How does a nanobody grip a site where exposed strands mix greasy and aromatic side chains with glutamates, and where the flanking helices add positive charge? A binder here has to cover nonpolar surface while accommodating the charges and backbone groups that would otherwise face water. The target is a GIY-YIG domain-containing protein, possibly just one domain of it.

Target sequence: MAFTYMLRCADGTFYTGWTVDINMRLAAHNAGKAARYTRCRLPVELVYYEEFPEQNAARKREAAIKKMSRRQKERLVKSDYEL

Starting nanobody: QLQLVESGGGLVQAGGSMRLSCAASGFNSGMILGWHRQAPGKQRELVAKIMFGYTTDDDSVKGRFTISRDNTKNTVYLQMNSLKVEDTAVYYCAAGTYKRLERLAYWGQGTQVTVSS

The predicted pose of the binder on its target:
Amino acid sequence: MAFTYMLRCADGTFYTGWTVDINMRLAAHNAGKAARYTRCRLPVELVYYEEFPEQNAARKREAAIKKMSRRQKERLVKSDYEL
Amino acid sequence: QLQLVESGGGLVQAGGSMRLSCAASGFNSGMILGWHRQAPGKQRELVAKIMFGYTTDDDSVKGRFTISRDNTKNTVYLQMNSLKVEDTAVYYCAAGTYKRLERLAYWGQGTQVTVSS
């Protein structure tokens, strides 16, 4: 089981990543132990995630989301359960 | 069988507080739980959601509304403080997953919240 996730940073920008454990990854980000980008923009907030059976699928989705515009990412964050 | 039942709505004066409850039977801990609202003549909008114990709320209610979850009672709460007339809406409890290939969404019947001036 793997996840693609998005964080909202303190400066309002989005960070996209993938993980097998969201709780551990979020704790690492907020402790300043995950990525330079988020370390300079703490605190960070989980705003979106997608669940996948395999790590390769989560990695592909992460790459796809990183190519999205700000407006497209905002749509993901605000998406309801009706897709 | 998955079921969402809201309670706690009603009439309240502006500046007041109200707590909504949602009994969420049959939902596992991996599902996203949240509250949406729909004011007359407007589209339904997200108010707040819980993902893995982490909460996100809409800017329009930030600092005034708090979503929480009691896993022992399978209940989700929305504590609403400093209520404004524009918070008047039908409030819906919702649950679902963001699985890329399979999306499941469940909605309660809704509870009316009316804020009078």

Residues are numbered sequentially along each chain, without an antibody numbering scheme. Every structure is computed, and every outcome comes from comparing predicted interfaces, with nothing measured. Each mutant is built on the running best, which is initially the starting nanobody.

True or false: the Y54->L mutant is predicted to outperform the running best in binding the target. False, it is predicted to underperform, and tyrosine stays. Binder Y54, in CDR2, rests against target L26 and L46. Leucine might seem a natural partner for them, but the mutant has no reliable modelled pose, so its contacts cannot explain the loss. Hydrophobicity alone may be insufficient here.

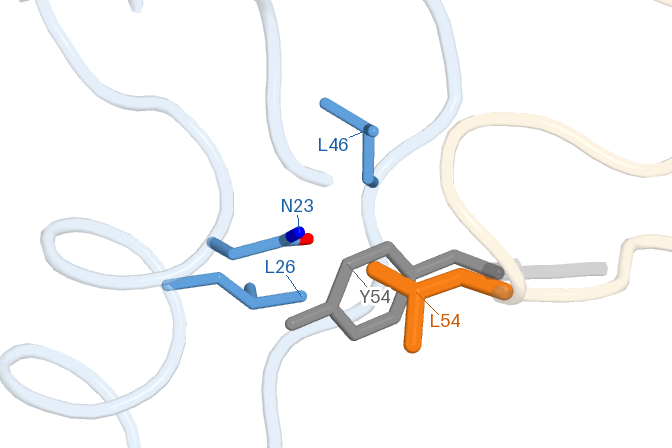
Y54->L beside target N23, L26 and L46, with the old side chain in gray, the new one in orange and target residues in blue. Here and below, any dashes link polar atoms that lie close in one sampled model; the text counts only contacts that most of the models share.

Does the F52->I mutant enhance binding to the target? No, it reduces predicted binding and is set aside. Binder F52, also in CDR2, covers a nonpolar patch made of target F3, I22 and Y49. With isoleucine, the binder cannot be placed with confidence. One possible reason is that branching next to the backbone fits this spot poorly.

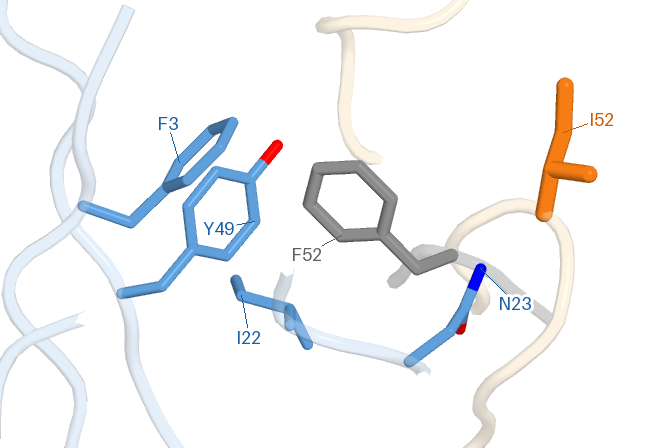
F52->I laid onto the earlier design's pose, with target F3, I22, N23 and Y49.

Imagine a binder that differs from the running best only by A95->F. How would its affinity compare? Predicted affinity is roughly unchanged, so alanine stays. Binder A95, in CDR3, only grazes target Y81, and phenylalanine does the same. The added ring apparently finds little target surface to cover.

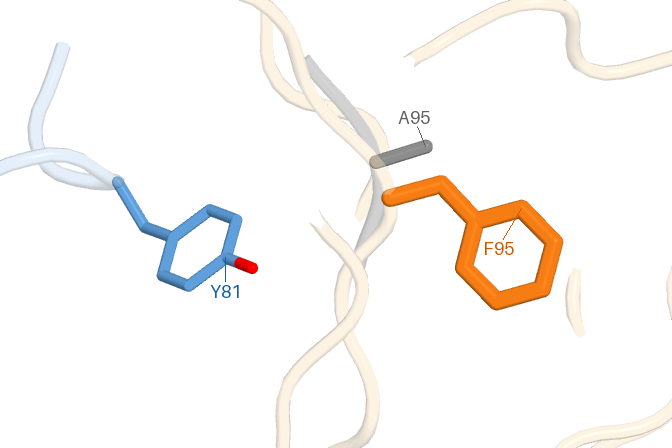
A95->F with target Y81.

How does F52->E change affinity for the target? It probably lowers it, according to the prediction, and phenylalanine stays. The substitution replaces the binder's ring over target F3, I22 and Y49 with a carboxylate, and no trustworthy pose emerges. Burying a charge against that greasy patch would presumably be costly.

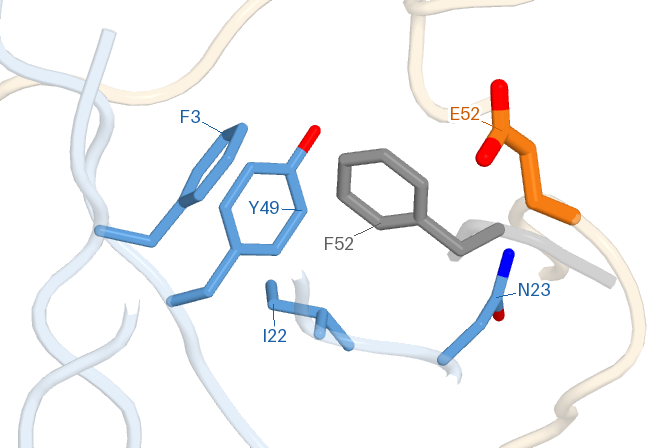
F52->E laid onto the earlier design's pose, with target F3, I22, N23 and Y49.

What would you expect if Y54->N were applied to the binder? Expect roughly unchanged binding, so the running best keeps Y54. Asparagine preserves the packing against target L26 and L46 and adds a hydrogen bond to target N23, as does the backbone of binder F52. Meanwhile, binder W107 loses contact with target Y81. The gains and loss may cancel, but an aromatic ring seems dispensable at position 54.

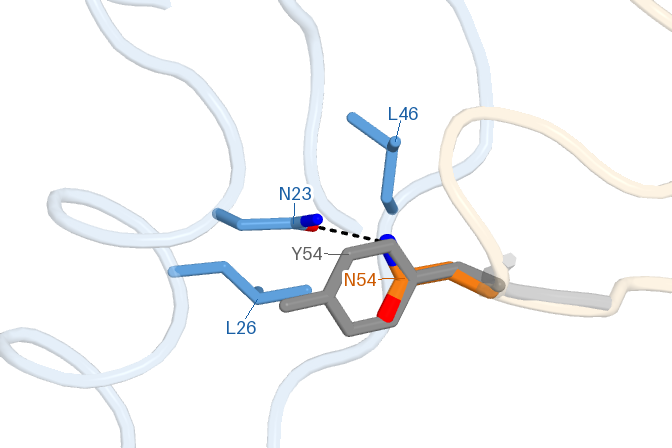
Y54->N with target N23, L26 and L46.

True or false: the K99->L mutant would bind the target better than the running best. False, the two are predicted to tie, and lysine stays. Binder K99, in CDR3, lies against target E51, which leucine only brushes. Nearby, binder L101 takes over from R100 in touching target F52. Despite the opposite charges, the lysine seems to gain little from its acidic neighbour.

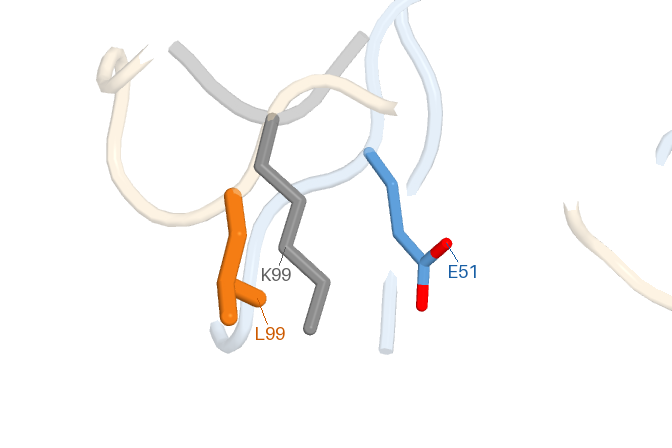
K99->L with target E51.

Does the mutant combining F52->P and T55->S enhance binding? No, it reduces predicted binding, and neither substitution is kept. Binder F52 covers target F3, I22 and Y49, whereas T55, in the same loop, hardly reaches target E45. Proline removes the ring and constrains the backbone, making it a plausible cause, but the mutant's pose is uncertain and the two effects cannot be separated.

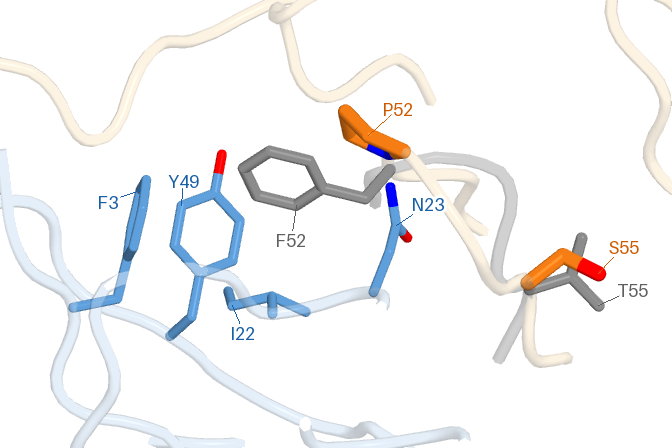
F52->P and T55->S laid onto the earlier design's pose, with target F3, I22, N23 and Y49.

Imagine changing only R100->N. How would affinity compare? Predicted affinity is higher, and this mutant becomes the running best. Binder R100, in CDR3, leans on target F52 but brings its positive charge close to target R61. The shorter, neutral asparagine sits lightly by target E51 and P53, while binder L101 now covers target F52. The likely benefit is relief from repulsion without leaving that ring bare.

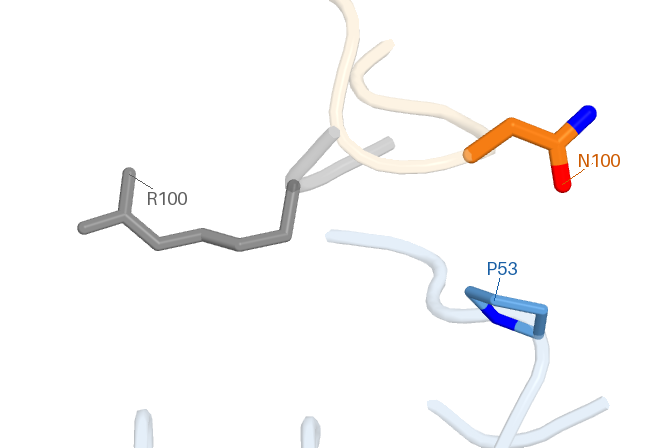
R100->N with target P53, the old binder laid onto the new pose.

How do M51->F and A105->Y together change affinity? They are predicted to lower it greatly, and both are dropped. Binder M51, in CDR2, lies across the target strand from L46 to Y49, and binder A105, in CDR3, touches target Y81. Both substitutions put bulky rings where the surfaces already meet, so crowding is plausible. The mutant has no dependable pose, however, and neither substitution can be blamed individually.

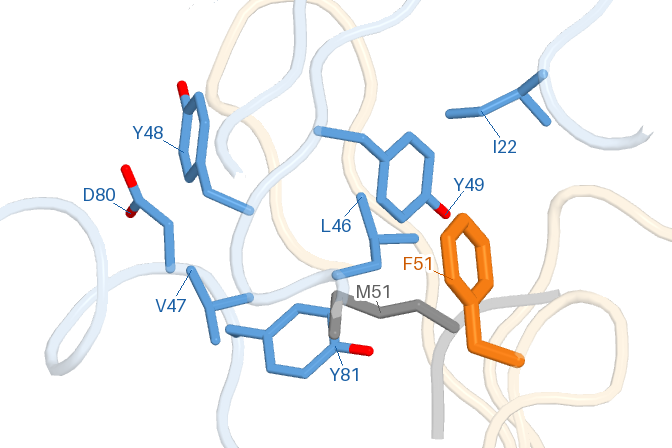
M51->F with target I22, L46, V47, Y48, Y49, D80 and Y81.

What would you expect from T97->R together with K99->Y? Expect stronger binding, probably, and both join the running best. In CDR3, binder T97 only skims target E51, whereas arginine lies against it and forms a salt bridge. Tyrosine at 99 keeps the lysine's contact with E51 and extends to target P53. Elsewhere, binder R103 gains a hydrogen bond to target S79, while binder T56 loses its bond to target E45 and its packing against V47. Charge pairing and wider coverage may both help, though their shares are unknown.

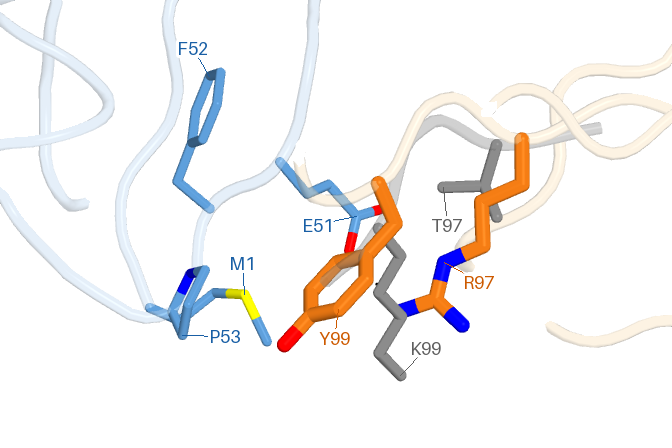
T97->R and K99->Y with target M1, E51, F52 and P53.

True or false: the N100->L mutant would outperform the running best. False, it is predicted to bind more weakly, so asparagine stays. Both residues make a backbone hydrogen bond with target E51 and rest against target P53, and in the mutant binder Y98 even gains a hydrogen bond to target S79. These contacts do not explain the decline.

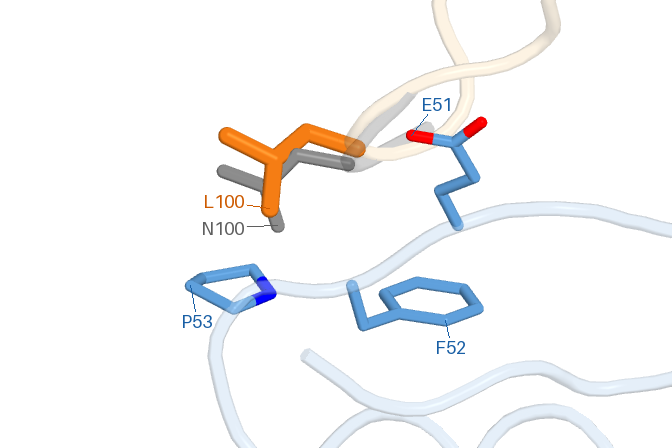
N100->L with target E51, F52 and P53.

Does A94->G enhance binding? No, it sharply reduces predicted binding, and alanine is retained. Binder A94, at the base of CDR3, sets its methyl group against target Y81. Glycine scarcely reaches that ring, and binder A105 loses its contact with it too. So large an effect from one methyl group suggests that glycine may also loosen the base of the loop.

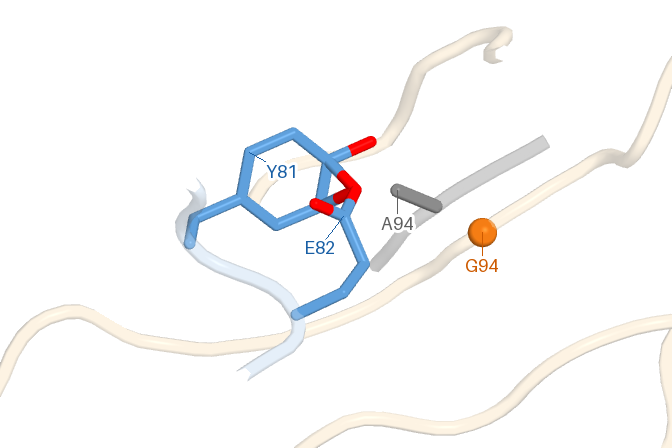
A94->G with target Y81 and E82.

Imagine the running best with Y54->S as its only change. How would its affinity compare? Predicted affinity is lower, and tyrosine stays. Binder Y54 now spans target L26, E45 and L46, while serine reaches only L46. Since asparagine touches both leucines and holds its own, serine's trouble is more likely its short reach than its polarity.

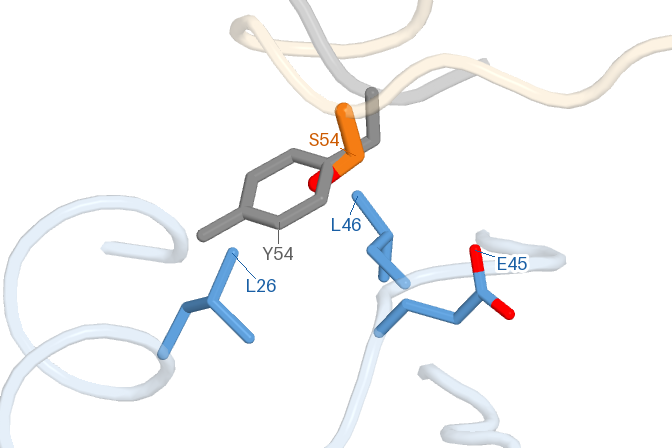
Y54->S with target L26, E45 and L46.

How does F52->L change affinity for the target? It is predicted to raise it, and leucine enters the running best. Binder L52 keeps the phenylalanine's contacts with target I22 and Y49 but gives up target L46. Binder Y54 gains a hydrogen bond to target N23, and binder T56 recovers its bond to target E45 and its packing against V47, although binder R103 loses its bond to target S79. Leucine is smaller than phenylalanine and branches farther from the backbone than isoleucine, which may let CDR2 settle better while still covering the patch.

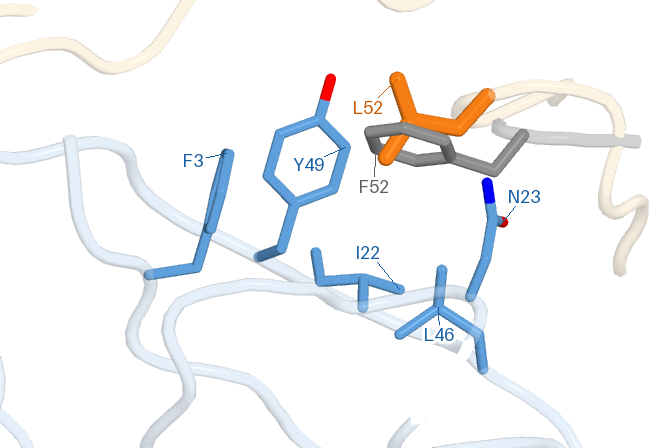
F52->L with target F3, I22, N23, L46 and Y49.

What would you expect if G96->L were applied? Expect stronger binding, probably, and the substitution is carried forward. Binder G96, in CDR3, grazes target Y81, and leucine instead grazes target S79. Binder I32 and H36 both lose their packing against target Y81, and I32 loses a backbone hydrogen bond to it as well. The contacts therefore do not account for the gain, though replacing a flexible glycine might steady the loop.

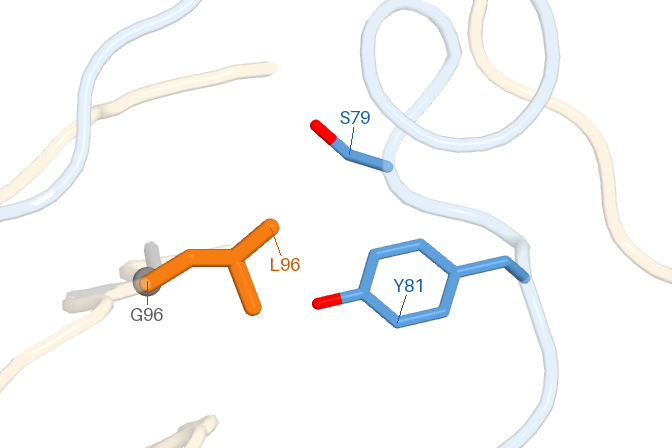
G96->L with target S79 and Y81.

True or false: the T56->R mutant would outperform the running best. False, the two are predicted to tie, so threonine stays. Binder T56, in CDR2, now makes only glancing contact with target R8, E45, L46 and V47. Arginine forms a salt bridge with E45 and lies against V47 and R8, but that puts two positive charges close together. Attraction and repulsion may offset each other.

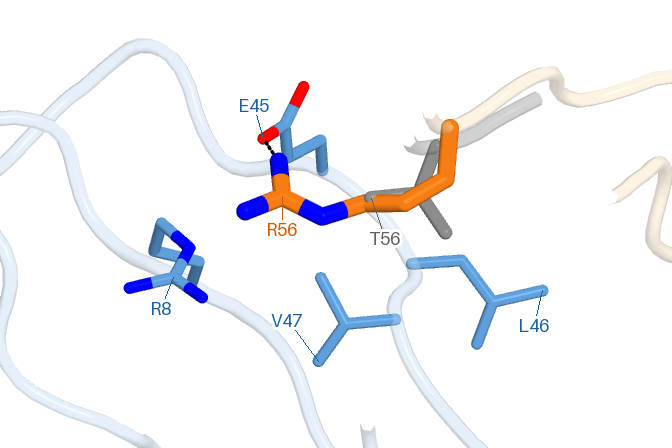
T56->R with target R8, E45, L46 and V47.

Which design comes out best overall? It is the one carrying F52->L, G96->L, T97->R, K99->Y and R100->N. It is predicted to bind far better than the starting nanobody, with moderate confidence in the modelled interface.

Final nanobody: QLQLVESGGGLVQAGGSMRLSCAASGFNSGMILGWHRQAPGKQRELVAKIMLGYTTDDDSVKGRFTISRDNTKNTVYLQMNSLKVEDTAVYYCAALRYYNLERLAYWGQGTQVTVSS

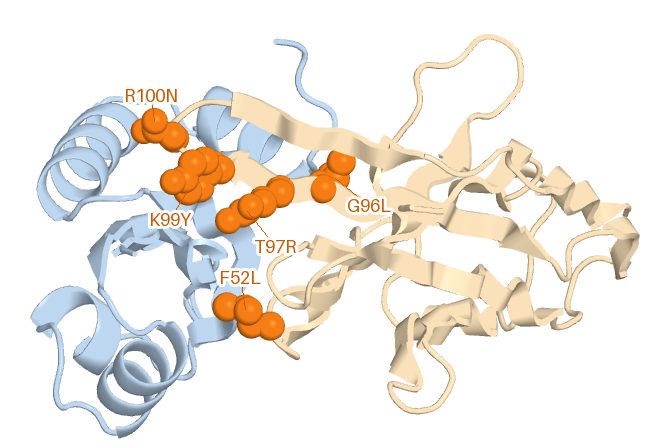
The whole final complex, with the target in pale blue, the binder in pale orange and the side chains that differ from the start as orange spheres.

What does this target want from a binder? The predictions favor covering its strand from L46 to F52 with both packing and backbone hydrogen bonds. Binder M51 and Y98 supply much of the packing, while binder G30, K49, Y98 and N100 make hydrogen bonds along it. In CDR2, position 52 does best with leucine against target I22 and Y49. Position 54 accepts tyrosine or asparagine, both able to touch target L26 and L46 while offering a polar group to N23.

In CDR3, the predictions favor alanine at 94 against target Y81, leucine over glycine at 96, and the pair R97 and Y99 around target E51 and P53. Neutral, polar asparagine suits position 100, with binder L101 covering target F52. They disfavor isoleucine or glutamate at binder position 52, leucine or serine at 54, glycine at 94, and arginine or leucine at 100, as well as P52 combined with S55 and bulky rings at 51 and 105 together. A positive charge seems to bring no net benefit where it also approaches target R8 or R61.